# Shaping a nanobody against an archaeal (2Fe-2S)-binding protein

A loop cysteine, set between a valine and a glycine, was the most distinctive residue of this site on an archaeal (2Fe-2S)-binding protein. Nearby lay a methionine-rich helix.

Target: MAKVYIINDDKWVDVPDGENLGKLDGQSSILFACHEGVCGSCLSHIVEGKENLEEPSDYEKQMLEMMGASEDQRLLCITKIKGGEVKVKQ

Starting nanobody: EVQLVESGGGQVETGGSLRLSCQASGSLDSQRILAWFRQRPGKEREFVATIFVRKNFPTYGSSVKGRFTISRDNAKSTVYLQMNSLKPEDTAVYYCYARAKYSQSWGQGTQVTVSS

Predicted structure:
Amino acid sequence: MAKVYIINDDKWVDVPDGENLGKLDGQSSILFACHEGVCGSCLSHIVEGKENLEEPSDYEKQMLEMMGASEDQRLLCITKIKGGEVKVKQ
Amino acid sequence: EVQLVESGGGQVETGGSLRLSCQASGSLDSQRILAWFRQRPGKEREFVATIFVRKNFPTYGSSVKGRFTISRDNAKSTVYLQMNSLKPEDTAVYYCYARAKYSQSWGQGTQVTVSS
Repeated sequence: MAKVYIINDDKWVDVPDGENLGKLDGQSSILFACHEGVCGSCLSHIVEGKENLEEPSDYEKQMLEMMGASEDQRLLCITKIKGGEVKVKQ
Repeated sequence: EVQLVESGGGQVETGGSLRLSCQASGSLDSQRILAWFRQRPGKEREFVATIFVRKNFPTYGSSVKGRFTISRDNAKSTVYLQMNSLKPEDTAVYYCYARAKYSQSWGQGTQVTVSS
């Protein structure tokens, strides 16, 4: 079981290893809408544990660039957690 | 938070066009993302089009790319969705959406009905 710490909520949420973080929708205050990486609602800072996330796909990289995202931000709705612990802030 | 009010929905035949408008209560430049979403009957809300404000760059859902155009008029604080070559599957409630750094706003929606 991987774990995601939601800094905004001060709580941990368990997710299966390899799971798409879009599963956090409805389990935290992190905003999700399109689930396709195009609207930017799920854009969040990865505060700790970036190495526990799968690297962004070419598609995610392109979307992050178009959004003007910071280097520490990911589109959670199209991000998979490999395992371990990650801390995020929206 | 900005308040958003959509207008311009209605009935149109297949192949027709409509332009939706979304009036914002404040400056569009204070937002990071401006978008349109839609909810088709019996479906979850889905992405239609987005403008990333700082880059002034639009993106589109695959089902509408080439047919729909998102735009804005900062002086009127208005976001538009030009919908061309409409199909019955475009029938939906269309929602305007705006996101600032830590807030988001949704309009109440406007109905678009495309008859076959």

All structures and binding outcomes here were computed, and none was checked by experiment. Numbering is sequential along each chain, with no antibody scheme applied. Substitutions were always in the nanobody, and each variant was compared with the best design so far, called the template.

## CDR1 and CDR2

The first variant was I33L+F57S, in CDR1 and CDR2 respectively. The old residues had no assignable contacts, since the starting nanobody could not be placed reliably on the target. As a result of the pair, predicted affinity fell. The variant could not be placed either, leaving no structural explanation.

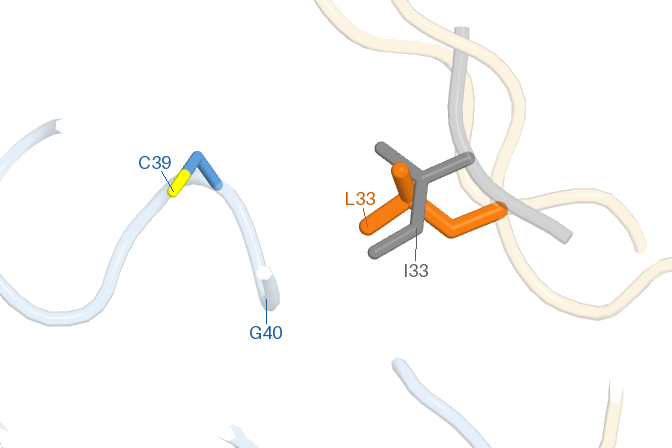
I33L near target C39 and G40, with the old side chain gray, the new one orange and target residues blue. Each close-up shows one of several predicted models, with close polar atoms joined by dashes; the text goes by what most predictions agree on, which may be fewer bonds.

I33V+R54K changed the same two loops of the starting sequence. Predicted affinity stood far above that of the start, and this became the template. A defined complex emerged, with V33 against target C39 and M67, and K54 grazing target M66. The smaller valine may have fitted better between loop and helix, although neither substitution was tested alone.

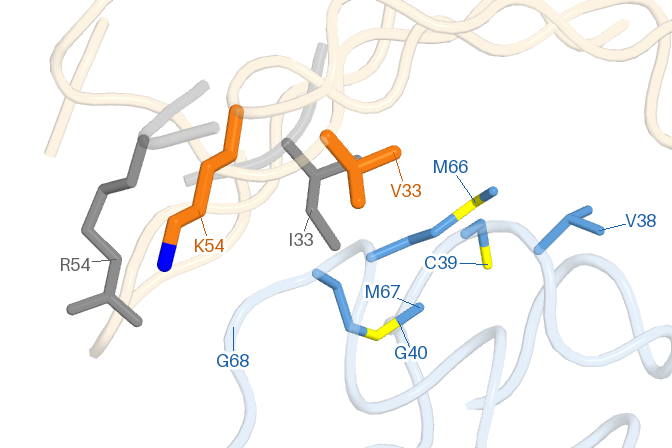
I33V+R54K with target V38, C39, M66 and M67.

## CDR3 and the cysteine loop

Y97K replaced a tyrosine that lay against target C39 and S41 and hydrogen-bonded to the backbone of both. Modelled recognition of the target was much poorer than in the template. K97 touched and bonded to S41 only. New bonds from binder R32 to target Q73 and from binder R99 to the target L43 backbone apparently could not make up for losing the ring's hold on C39.

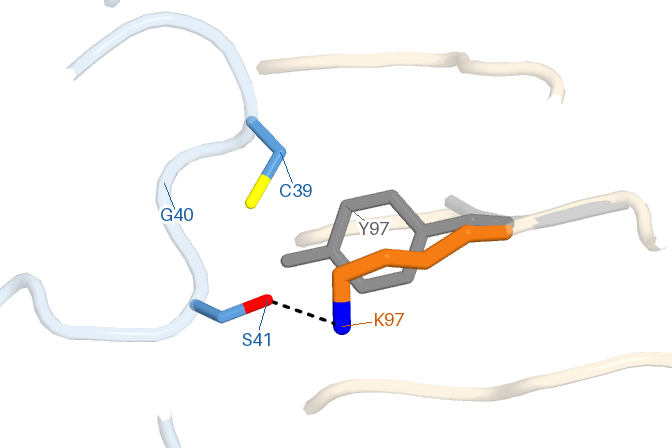
Y97K beside target C39, G40 and S41.

K101Y altered a CDR3 lysine with no lasting target contact. Predicted affinity went down sharply. Y101 rested on target H45 and hydrogen-bonded to target S70, so the contacts did not explain the drop.

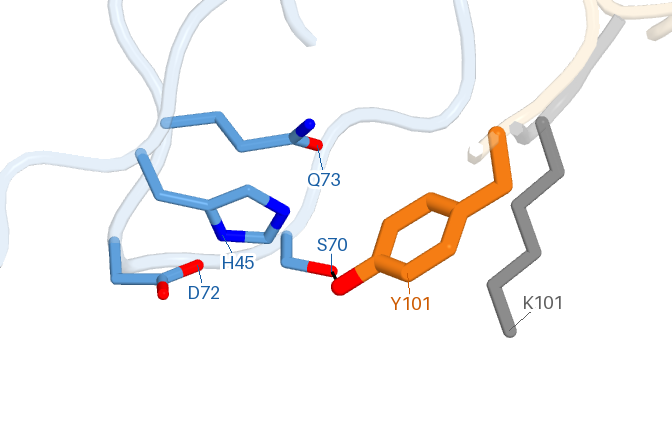
K101Y with target H45, S70, D72 and Q73.

## Between the loop and the methionine helix

In R32Y+R99E, the CDR1 arginine had touched target M67 and G68 and bonded to the G68 backbone, while the CDR3 arginine had touched target G40 and bonded to its backbone. The pair was likely very detrimental to binding. No reliable complex formed. Arginine can donate hydrogen bonds to backbone carbonyls and glutamate cannot, which may have contributed.

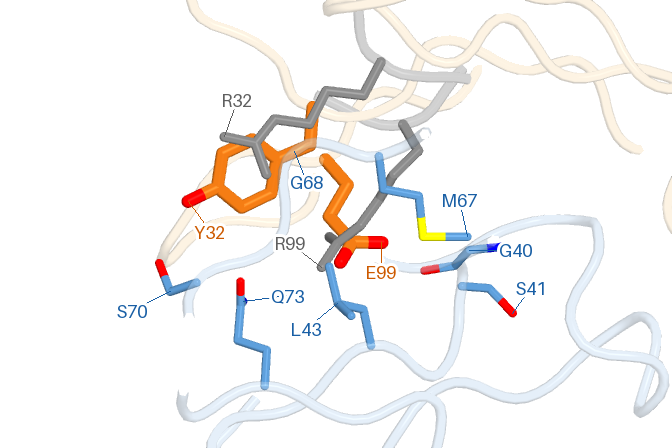
R32Y+R99E with target G40, L43, M67 and G68.

V33I+F57M changed the valine on target C39 and M67 and the phenylalanine on target M66. With both made, binding was likely to be far poorer. The nanobody no longer settled into a clear position. This fitted the idea of limited room at position 33, but losing the ring at 57 could also have been responsible.

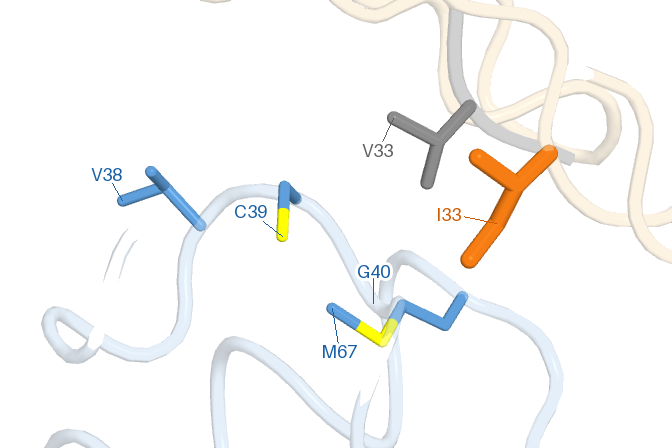
V33I among target V38, C39, G40 and M67.

F52S+F57I replaced two CDR2 rings: F52 lay against target V38, M63 and M66, and F57 against M66. As a result, much predicted affinity was lost. The model gave no dependable placement. Methionine packs well against aromatic faces, so removing both rings plausibly left the helix without its main partners.

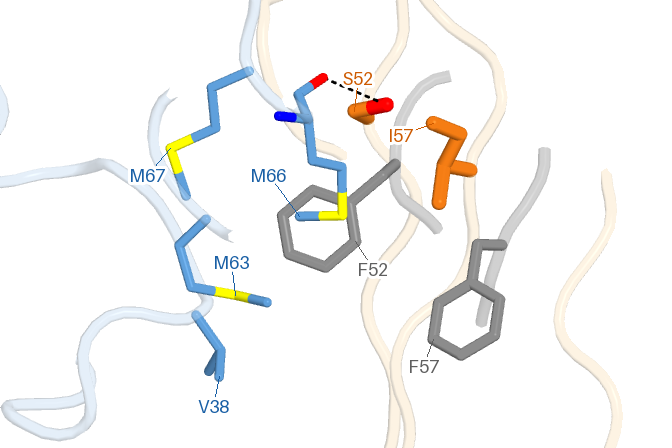
F52S+F57I facing target V38, M63, M66 and M67.

R32Y alone exchanged the arginine that touched target M67 and G68 and bonded to the G68 backbone. Expected affinity stood below that of the template. Y32 spread over target L43, M67, G68 and A69, and binder T50, R99 and K101 each gained a hydrogen bond. The G68 bond was gone, however, suggesting that it or the positive charge was worth more than broader packing.

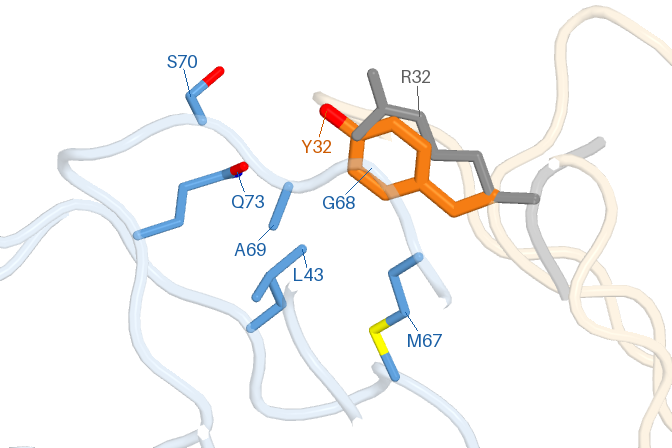
R32Y with target L43, M67, G68 and A69.

## The aromatic residues of CDR2 and CDR3

Y97W enlarged the tyrosine that bonded to the backbone of target C39 and S41. Predicted recognition was far poorer than in the template. W97 touched target L31 and S41 but made neither bond. Binder R32 left target M67 for S70 and Q73, and binder V33 lost both its partners, although binder F47 reached target C39. As with lysine, the likely problem was the missing combination of a compact ring and a hydroxyl.

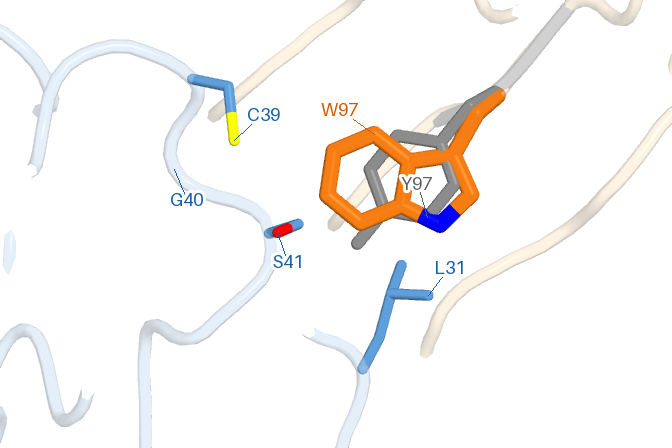
Y97W with target L31, C39 and S41, the old binder laid onto the new pose.

F52W+Y97W changed that tyrosine together with the phenylalanine on target V38, M63 and M66. Predicted affinity went down steeply. No trustworthy complex was found, and since Y97W had been damaging alone, the share due to F52W was unclear.

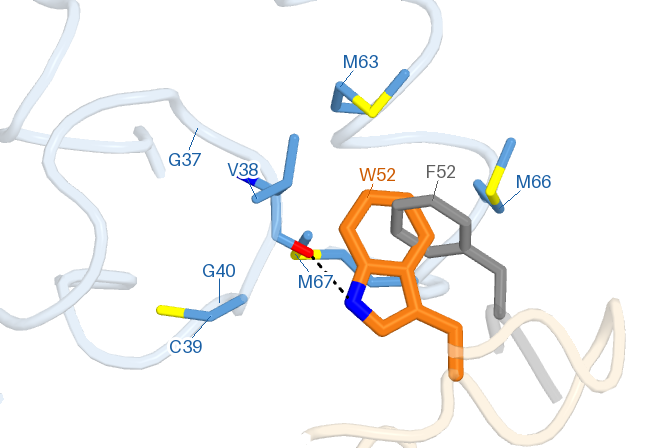
F52W near target V38, C39, M63, M66 and M67.

F52L+R99F replaced the same phenylalanine and the arginine bonded to the target G40 backbone. Relative to the template, this was likely highly detrimental to binding. L52 kept target M63 and M66 but lost V38, while F99 lay on target G40 and S41 without a hydrogen bond. Binder R32 and Y97 each lost a bond to the target backbone too. Shorter reach at 52 and the missing donor at 99 could both have mattered.

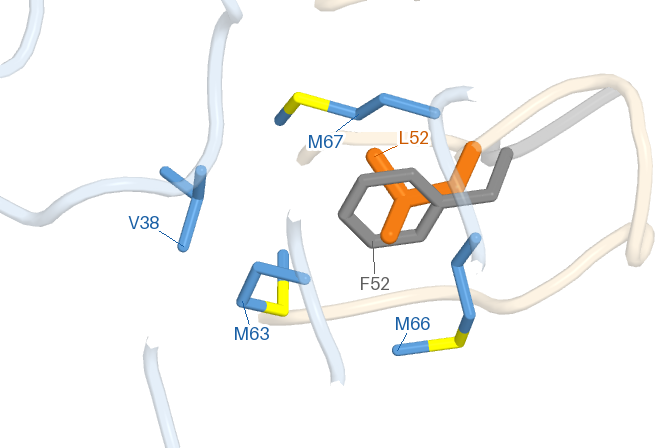
F52L with target V38, M63, M66 and M67.

F52W+R99A again changed the ring spanning target V38 and the helix, and the arginine on target G40. With these substitutions, binding was likely to be much poorer. The variant had no well-defined placement, perhaps because extra bulk at 52 came with an alanine side chain unable to bond to the loop.

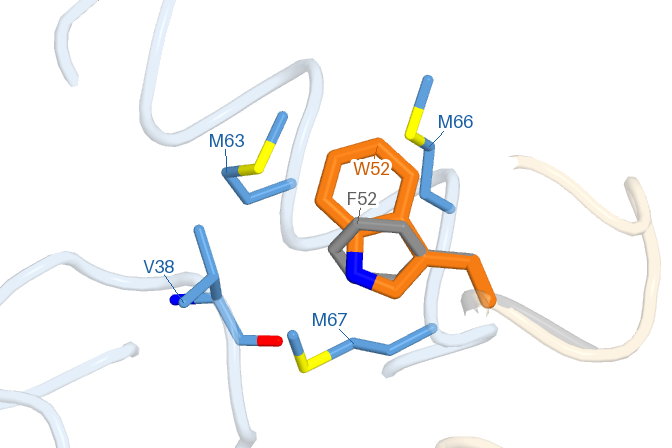
F52W with target V38, M63, M66 and M67, the variant laid onto the template's pose.

## Around target V38 and S41

T59L altered a CDR2 threonine that only brushed target V38. As a result, predicted affinity was gained, and L59 joined V33 and K54 in the template. The leucine nestled against target V38 and M63, and binder T50 gained a bond to the V38 backbone. A longer nonpolar side chain probably covered this hydrophobic patch better, outweighing packing lost by binder R32 on target M67 and binder Y97 on target S41.

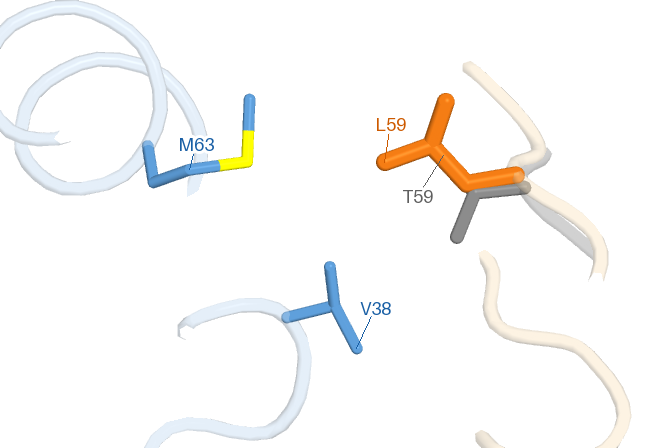
T59L beside target V38 and M63.

F52W alone enlarged a ring that now touched target V38, M63, M66 and M67. Computed affinity stood far below that of the template. The nanobody shifted, with W52 bonding to the target C39 backbone and touching G40 and M67. Despite new bonds to target S41, binder R32, T50 and Y97 each lost a bond to the target backbone. The indole seemed too large for the space phenylalanine had filled.

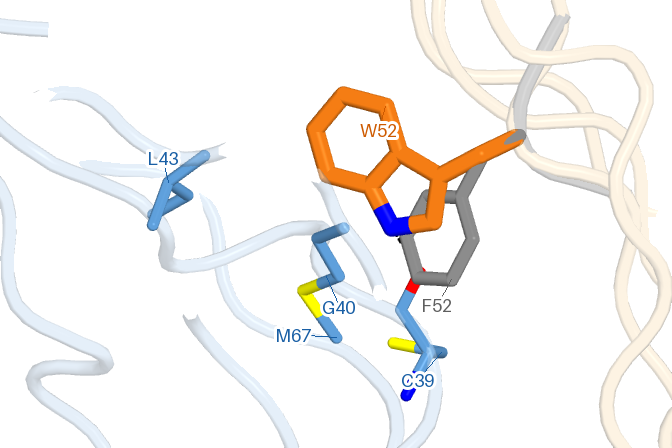
F52W with target C39, G40, L43 and M67, the old binder laid onto the new pose.

Q104N shortened a CDR3 glutamine that touched target L31 and S41 and bonded to both the backbone and side chain of S41. Modelled recognition was poorer than in the template. N104 only skimmed target G40 and S41. With one methylene fewer, the same amide presumably could not reach its partners.

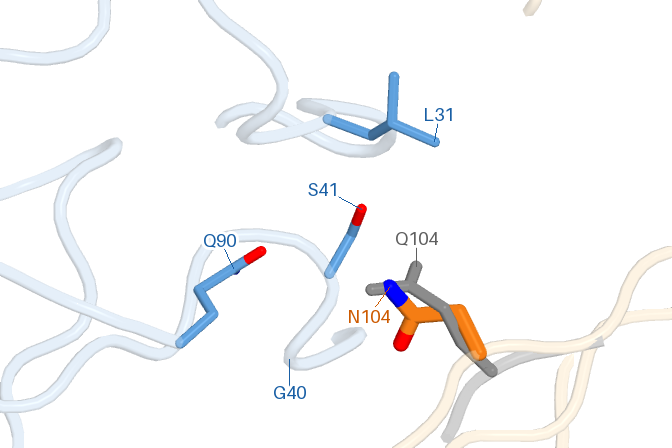
Q104N with target L31, G40, S41 and Q90.

## The CDR2 face

F52I+L59V changed the ring on target V38 and the three methionines, along with the leucine on target V38 and M63. Predicted affinity went down greatly. No reliable arrangement emerged. Both new residues branch close to the backbone and may have been unable to span the patch.

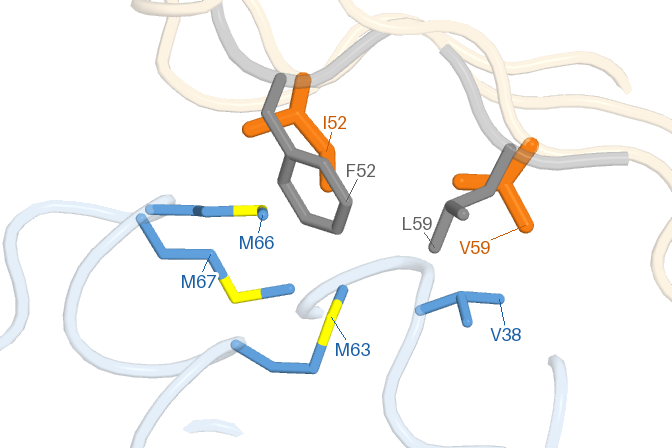
F52I+L59V with target V38, M63, M66 and M67.

V33M+T50K replaced the valine on target C39 and M67 and the threonine bonded to the target V38 backbone. The pair was likely strongly detrimental to binding. The model could not place the variant with confidence. Two long side chains may have crowded the loop, though their effects could not be separated.

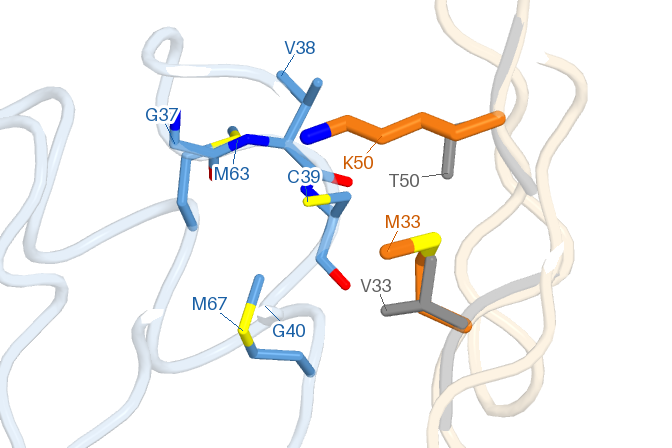
V33M+T50K with target V38, C39, M63 and M67, the variant laid onto the template's pose.

K55R+A100G changed a CDR2 lysine resting on target M66 and a CDR3 alanine with no persistent target contact. With both made, binding was likely to be better, and the pair was kept. R55 stayed on M66 and formed a salt bridge with target E65, as did binder K54, while binder R99 gained a bond to the target L43 backbone. G100 made no steady contact. Charge pairing was a plausible cause, but glycine might also have helped CDR3 adjust.

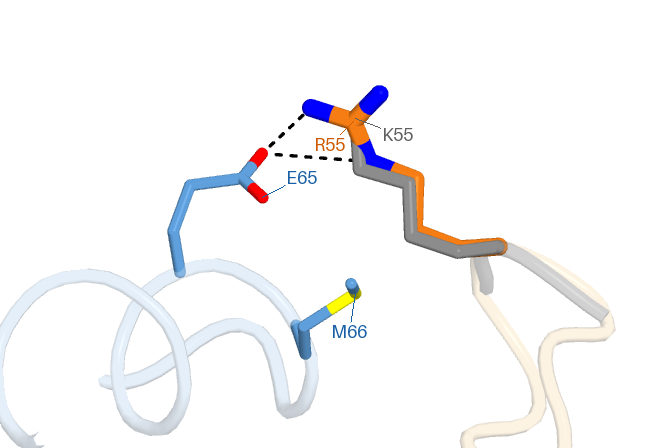
K55R beside target E65 and M66.

## The whole interface

The best design carried I33V+R54K+K55R+T59L+A100G. It had a confidently modelled interface and was predicted to bind far better than the start.

Final nanobody: EVQLVESGGGQVETGGSLRLSCQASGSLDSQRVLAWFRQRPGKEREFVATIFVKRNFPLYGSSVKGRFTISRDNAKSTVYLQMNSLKPEDTAVYYCYARGKYSQSWGQGTQVTVSS

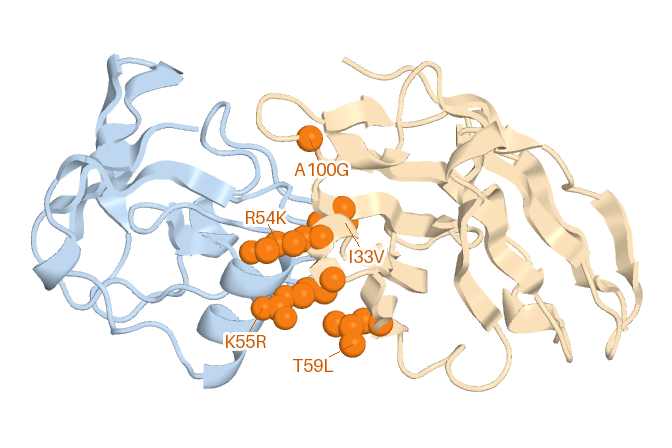
The final complex, with the target pale blue, the binder pale orange and side chains that differ from the start as orange spheres.

The predictions favored a closely fitted nonpolar center over target V38, C39, M63, M66 and M67. On the binder, that meant valine at 33, phenylalanine at 52 and 57, and leucine at 59, although 33 and 57 were only ever changed in pairs. Framework residues F37, F47 and W106 added packing on the target loop and were never varied.

Around that center, they favored side chains able to hydrogen-bond to the target backbone: binder R32 to M67 and G68, T50 to V38, R99 to G40 and L43, and Y97 and Q104 to S41. Positive residues at binder 54 and 55 complemented target E65.

The predictions disfavored enlarging or shrinking binder F52, replacing Y97, shortening Q104, putting tyrosine at 32 or 101, and every pair that removed R99. Extra contacts alone were a poor guide, especially when they came at the cost of existing bonds to the target backbone.